# Substitutions in a minibinder against a DUF3783 domain protein

The target is a DUF3783 domain-containing protein from a Thermoplasmatota archaeon.

Target sequence: MNPGILVYGYDKHDADLICESITQTLQKPIFVTSAVDNESETINSLIDQQHQNKFEEKNTKIIMFISIKNEEIQQILKVFPINVKRPIFCGLTKHNISWPFTDLQEHLLEEQSYWEQQKSTN

Starting binder: SREEIYRELEEAFQEEMEEARKNGIDPEEVIVLGFSSIMDLYEAFADEGEDIDLNFFMTFFSRFSEEVEEELQ

This is the structural model for those sequences.
Amino acid sequence: MNPGILVYGYDKHDADLICESITQTLQKPIFVTSAVDNESETINSLIDQQHQNKFEEKNTKIIMFISIKNEEIQQILKVFPINVKRPIFCGLTKHNISWPFTDLQEHLLEEQSYWEQQKSTN
Amino acid sequence: SREEIYRELEEAFQEEMEEARKNGIDPEEVIVLGFSSIMDLYEAFADEGEDIDLNFFMTFFSRFSEEVEEELQ
């Protein structure tokens, strides 16, 4: 599978900054996919589609790393644009590749809530 | 168990933050070190044969990175 990212919840300006930063950091082509207006599509379908990406501001921001090595992710994080709100970072798994994007989003928000809940009980 | 994983992650988080304060490590480097530590823990639990969701660790990392930015800003 070719290296790429799913970017969701950023307007076009911020999405362009993120994609440019990642492409420059890795110095190799990566694909970019967006779930805007296709949130019911599976992650696999979003990866396979060659449609025009749409970028819209949303309350929840998600960046999924797809076939990007941990060492490469470290470099991306080191130079992540400082003026862009940090997303929920996630990875493609054998389980979530078949999920609709809406299921991925719900899952990530549930995990985020778990961490917030643990913080308040400690 | 999720509680055991949480405890390990919180310990790693506190160690990274304490080291950053002591040594004046740049926020970007703290985030990278935290990512590495979190992924090492993920690998350790995965090696124990547990069906561990990568994104349980990645969402913890996402919280960690946000807190580093807030504290060091």

All structures and binding effects here are computed rather than measured, so they may be mistaken.

## 1. p.Arg2Ala + p.Phe61Ile

Binder Arg2 forms a salt bridge with target Glu111, and Phe61 rests against target Leu77 and Phe89. The variant ranks far worse, with no reliable bound structure. A charge pair and an aromatic ring disappear together, so either could be responsible.

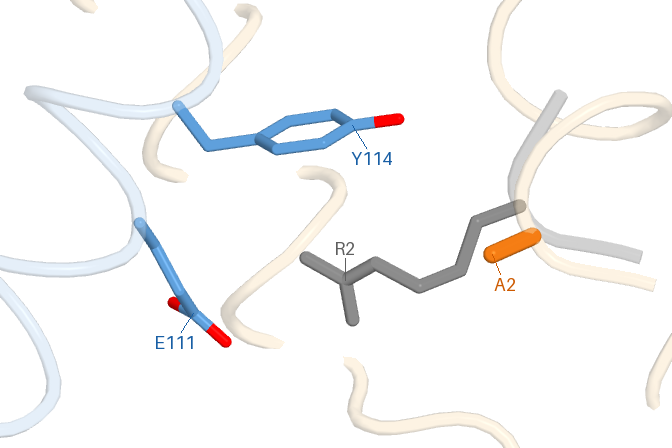
p.Arg2Ala near target Glu111 and Tyr114, with old side chains gray, new ones orange and target residues blue. Only one of the repeated predictions is pictured each time, with dashes for its possible hydrogen bonds; the text goes by what most predictions agree on, which may be fewer bonds.

## 2. p.Glu29Asp + p.Phe56Leu + p.Phe60His + p.Glu67Asp

Binder Phe56 touches target Glu111, Tyr114 and Trp115, and Phe60 also meets Trp115. Glu67 pairs with target Lys119, while Glu29 has no lasting contact. This combination is predicted to be strongly deleterious. Its placement is uncertain, but reduced hydrophobic cover for Trp115 may contribute.

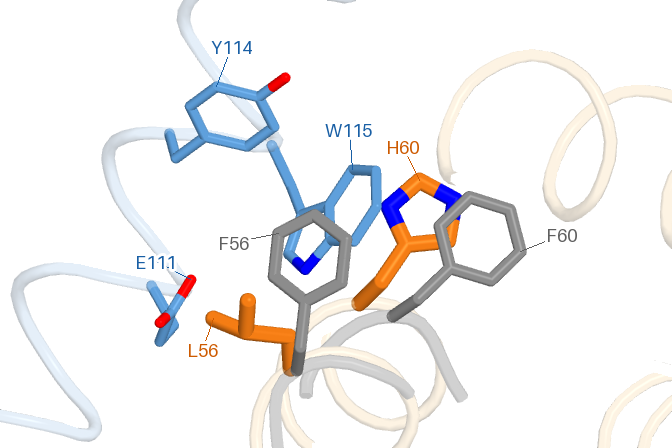
p.Phe56Leu + p.Phe60His overlaid on the earlier pose, beside target Glu111, Tyr114 and Trp115.

## 3. p.Tyr6Arg + p.Phe35Tyr

On the binder's first helix, Tyr6 contacts target Trp115, Gln118 and Asn122. On its second, Phe35 lies against target Asn70, Ile73, Gln74 and Leu77. The pair ranks better and becomes the working design.

Arg6 lies along target Tyr114, Trp115 and Gln118, hydrogen bonding to the last. Tyr35 adds a hydrogen bond to target Asn70. This variant alone cannot apportion the gain.

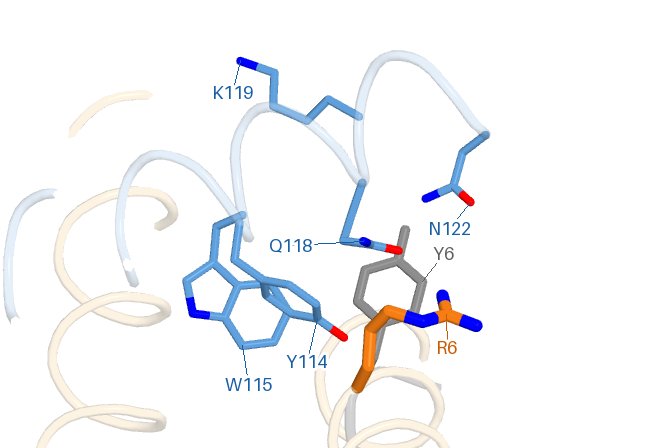
p.Tyr6Arg with target Tyr114, Trp115, Gln118, Lys119 and Asn122.

## 4. p.Tyr35Leu + p.Phe61Tyr

Binder Tyr35 and Phe61 both touch target Leu77, and Phe61 also reaches target Phe89. The result is expected to be a much weaker binder, and no dependable complex emerges. Leucine may underfill its site, or the new hydroxyl may suit the hydrophobic patch poorly.

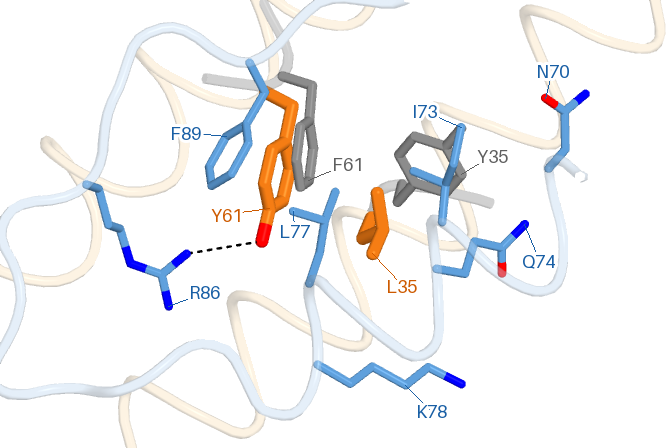
p.Tyr35Leu + p.Phe61Tyr around target Asn70, Leu77 and Phe89.

## 5. p.Glu10Leu

Binder Glu10 only grazes target Trp115, Gln118 and Asn122. Leucine here ranks worse. It does settle against Trp115 and Gln118, but binder Arg6 loses Gln118 and binder Asp53 loses its hydrogen bond to target His107. These shifts may outweigh the added hydrophobic contact.

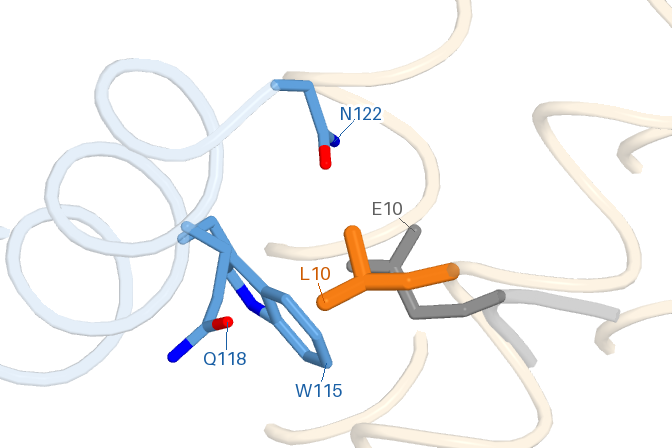
p.Glu10Leu beside target Trp115, Gln118 and Asn122.

## 6. p.Phe60His

Binder Phe60, on the third helix, leans on target Trp115. The substitution is predicted to be deleterious. His60 still reaches the tryptophan, but binder Leu9 no longer does. A smaller, more polar ring probably supports this hydrophobic cluster less well.

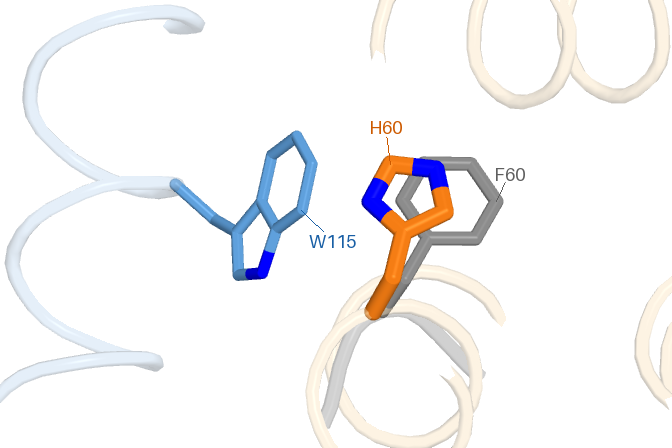
p.Phe60His against target Trp115.

## 7. p.Tyr35Phe

Binder Tyr35 covers the target helix from Asn70 to Leu77 and hydrogen bonds to Asn70. Restoring phenylalanine ranks better and is carried forward.

The ring keeps the same neighbors without the hydrogen bond, which perhaps never repaid the cost of taking the hydroxyl out of water. Only p.Tyr6Arg now separates the working design from the start, so it accounts for the improvement so far.

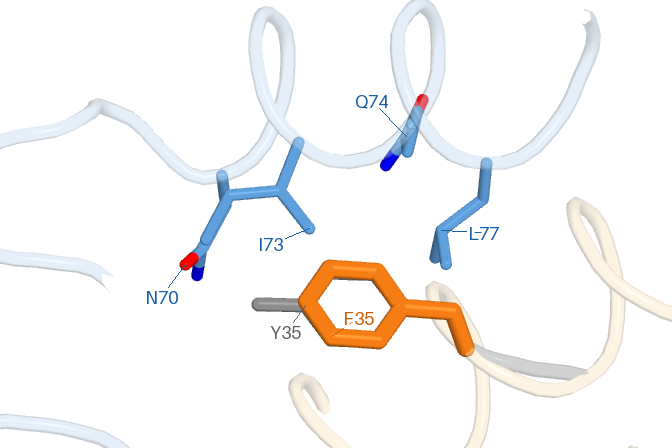
p.Tyr35Phe with target Asn70, Ile73, Gln74 and Leu77.

## 8. p.Arg6Phe + p.Val32Tyr + p.Gly34Ala + p.Thr59Val

Binder Arg6 touches target Trp115 and Gln118, Val32 meets target Gln74 and Lys78, and Gly34 has no steady partner. Thr59 touches target Glu111 and hydrogen bonds to Trp115. Together, the substitutions rank far worse.

Phe6 and Tyr32 keep those neighbors. Val59 gains contact with target Leu108 and Gln112 but lacks the hydroxyl for the hydrogen bond. That loss is a plausible cause, though it is not isolated.

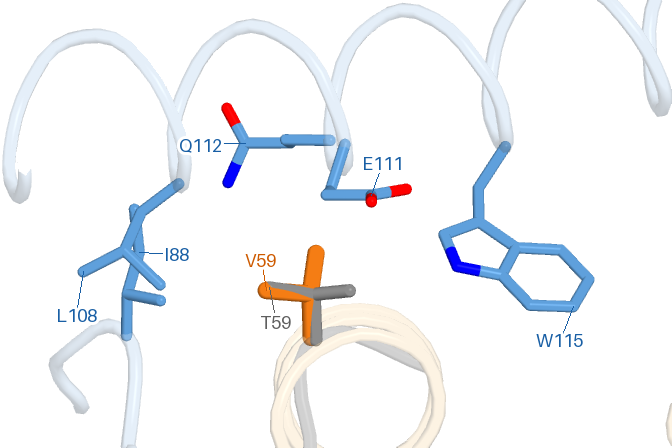
p.Thr59Val among target Leu108, Glu111, Gln112 and Trp115.

## 9. p.Arg2Glu

Binder Arg2 is salt bridged to target Glu111. Reversing its charge is expected to give a much weaker binder. Glu2 finds no stable partner, and it brings another acid toward Glu111. The positive charge therefore seems important, consistent with variant 1.

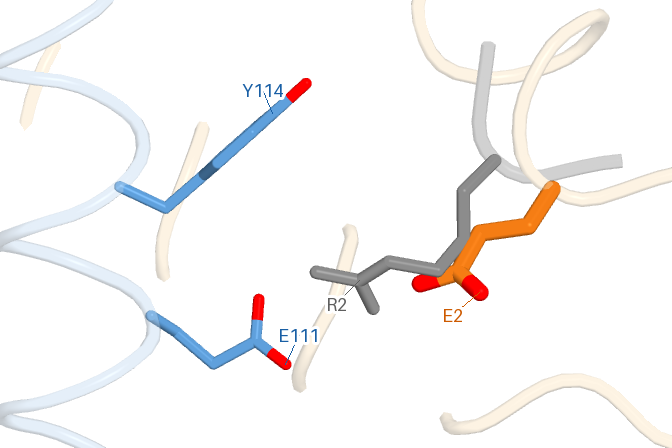
p.Arg2Glu near target Glu111 and Tyr114.

## 10. p.Phe35Met

Binder Phe35 sits against target Asn70, Ile73, Gln74 and Leu77. Methionine is predicted to be strongly deleterious, leaving no trustworthy binding geometry. As leucine may also have indicated, the site seems to need a broad, rigid ring beyond mere hydrophobicity.

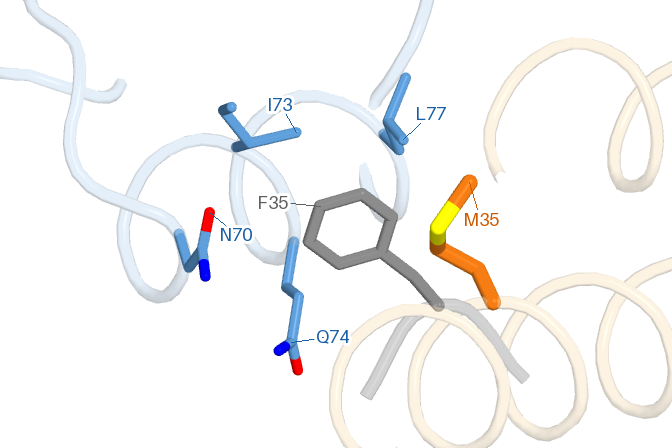
p.Phe35Met by target Asn70, Ile73, Gln74 and Leu77.

## 11. p.Ala46Val + p.Phe56His + p.Glu66Asp + p.Glu69Leu

Binder Phe56 contacts target Tyr114 and Trp115, and Glu69 forms a salt bridge with target Arg86. Ala46 and Glu66 have no regular target contacts. The variant ranks better, and all its substitutions enter the working design.

His56 keeps the aromatic neighbors and adds a hydrogen bond to target Glu111. Leu69 lies against Arg86 without a charge pair, Asp66 brushes that arginine, and Val46 stays out of contact. A ring that can donate a hydrogen bond suits a site that is both aromatic and acidic, but the credit cannot be assigned to His56 alone.

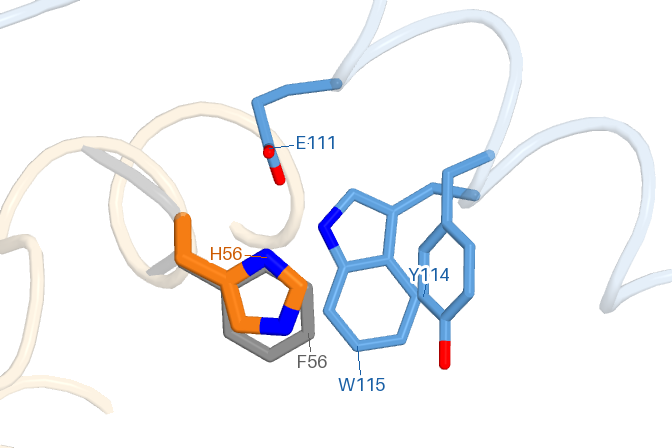
p.Phe56His with target Glu111, Tyr114 and Trp115.

## 12. p.Arg63Trp

Binder Arg63 touches target Trp115 and Lys119 and hydrogen bonds to the Trp115 backbone. With tryptophan, the design ranks far worse. The hydrogen bond survives, and contact moves from Lys119 to target Glu116. Binder His56 loses target Tyr114 and Leu54 loses target Gly91, suggesting that the bulky ring disturbs how the third helix sits.

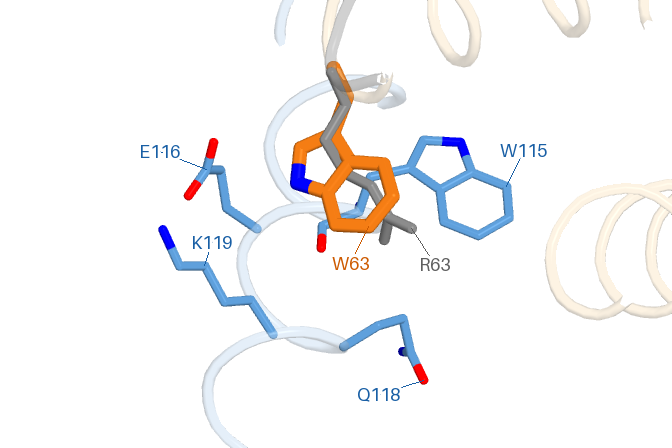
p.Arg63Trp near target Trp115, Glu116, Gln118 and Lys119.

## 13. p.Arg6Lys + p.Leu9Met + p.Phe35Tyr + p.Asn55Asp

Binder Arg6 and Leu9 flank target Trp115, and Phe35 covers target Ile73 and Leu77. Asn55 touches target Cys90 and Leu108 and hydrogen bonds to the target's Gly91 backbone. A much weaker binder is expected, and the complex cannot be modelled with confidence. Tyr35 is already disfavored, and aspartate lacks asparagine's hydrogen bond donor, but the effects are not separable.

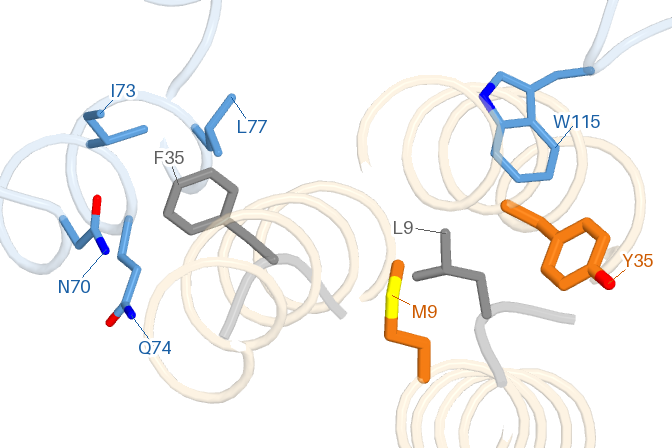
p.Phe35Tyr + p.Leu9Met overlaid on the earlier pose, with target Asn70, Leu77 and Trp115.

## 14. p.Glu10Lys + p.Asn55Glu + p.Arg63Gln + p.Glu67Gln

Binder Asn55 and Arg63 hydrogen bond to the target backbone at Gly91 and Trp115, respectively. Glu67 pairs with target Lys119, and Glu10 skims Trp115 and Gln118. This set ranks far worse and yields no credible docked model. Like variant 13, it puts an acid at position 55, which makes that change a suspect without proving it.

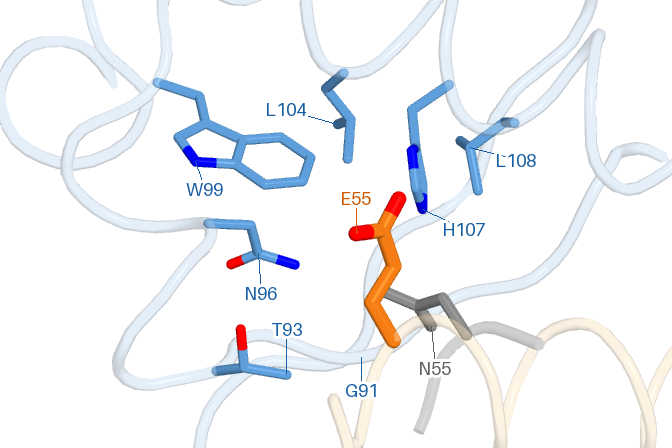
p.Asn55Glu near target Gly91, Thr93, His107 and Leu108.

## 15. p.Glu67Lys

Binder Glu67 makes a salt bridge with target Lys119. The reversal is predicted to be roughly neutral, and the working design keeps glutamate. Lys67 has no persistent contact, while binder Glu3 takes over the pairing with Lys119, which may compensate.

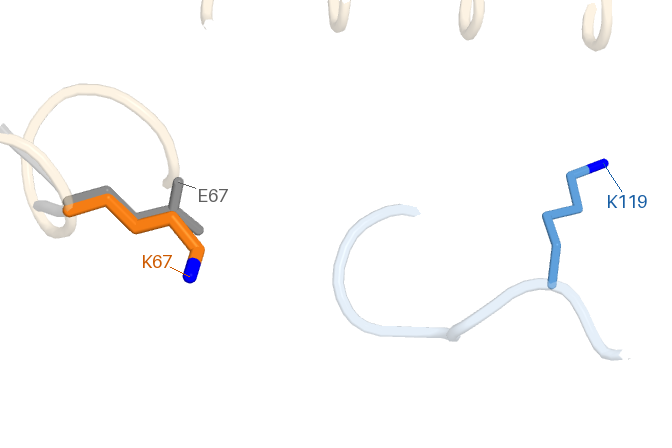
p.Glu67Lys beside target Lys119.

## 16. p.His56Phe + p.Met58Phe + p.Thr59Val + p.Arg63Leu

Binder His56, Thr59 and Arg63 all hydrogen bond to target Trp115, His56 through its backbone. His56 also bonds to target Glu111, and Met58 lies on target Phe65, Phe89 and Cys90. The more hydrophobic variant ranks worse.

Phe56 shifts toward target His107, Phe58 adds target Gly91, and Val59 and Leu63 reach target Gln112. The hydrogen bonds at positions 56, 59 and 63 are gone, and the new contacts apparently do not make up for them.

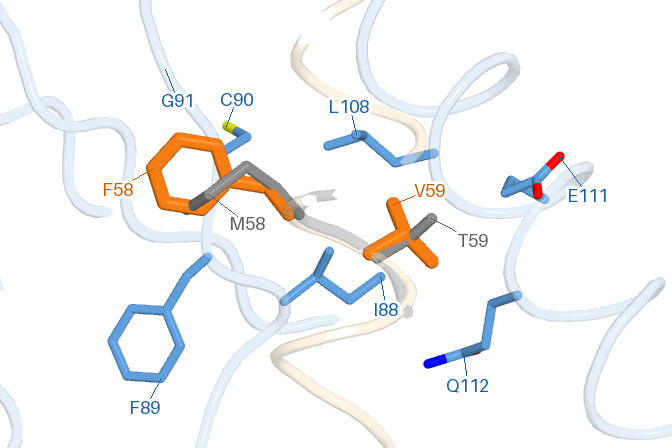
p.Thr59Val + p.Met58Phe with target Phe89, Cys90, Leu108 and Glu111.

## 17. p.Arg6Leu + p.Glu10Phe

Binder Arg6 lies along target Trp115 and Gln118, which Glu10 only just reaches. The pair is predicted to be deleterious. Phe10 meets Trp115, but Leu6 has no steady contact, binder Leu9 leaves Trp115, and Arg2 loses its bridge to target Glu111. The first helix seems to be less well anchored.

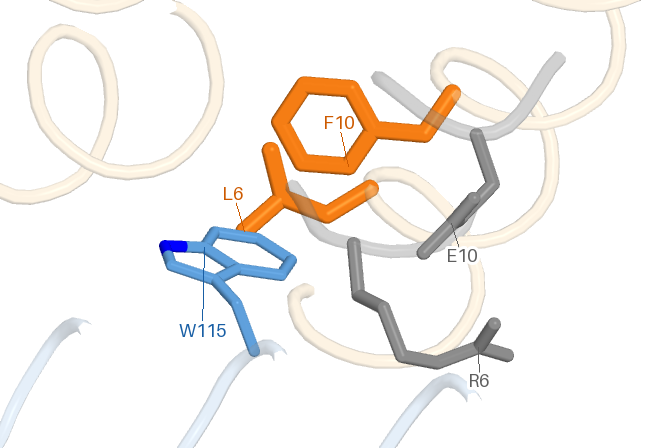
p.Arg6Leu + p.Glu10Phe at target Trp115, with the old binder overlaid on the new pose.

## What the predictions favor

The best design is variant 11, which carries p.Tyr6Arg + p.Ala46Val + p.Phe56His + p.Glu66Asp + p.Glu69Leu. It ranks far better than the start, and its interface is predicted with confidence.

Final binder: SREEIRRELEEAFQEEMEEARKNGIDPEEVIVLGFSSIMDLYEAFVDEGEDIDLNHFMTFFSRFSDEVLEELQ

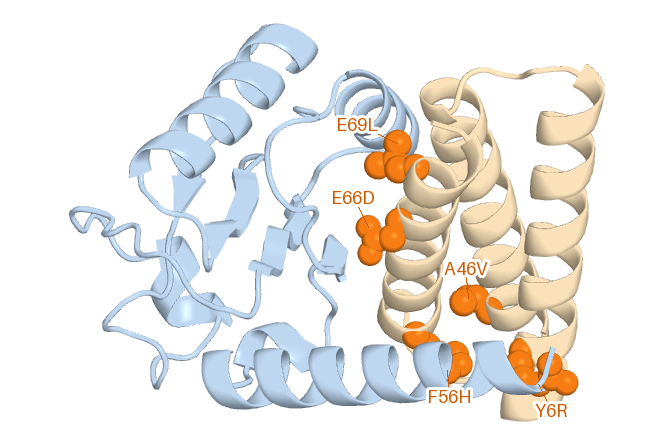
The final complex, with the target pale blue, the binder pale orange and side chains that differ from the start as orange spheres.

Around target Trp115, the predictions favor a mix of hydrophobic and polar binder residues. Leu9, Phe60 and Arg6 supply contact, while Thr59 and Arg63 supply hydrogen bonds. Target Glu111 is best served by a positive charge at binder position 2, and possibly by histidine at 56.

On the target helix bearing Ile73 and Leu77, binder position 35 does best with phenylalanine. The best design also keeps Met58 and Phe61 against target Phe89, and Asn55 bonded to the target's Gly91 backbone, although these were changed only in combinations. The salt bridge from binder position 67 appears dispensable.

The binder changes to avoid are an acid at 2, leucine at 10, methionine or tyrosine at 35, histidine at 60 and tryptophan at 63. With less certainty, the predictions also disfavor an acid at 55 and trading the hydrogen bonds around target Trp115 for extra hydrophobic contact.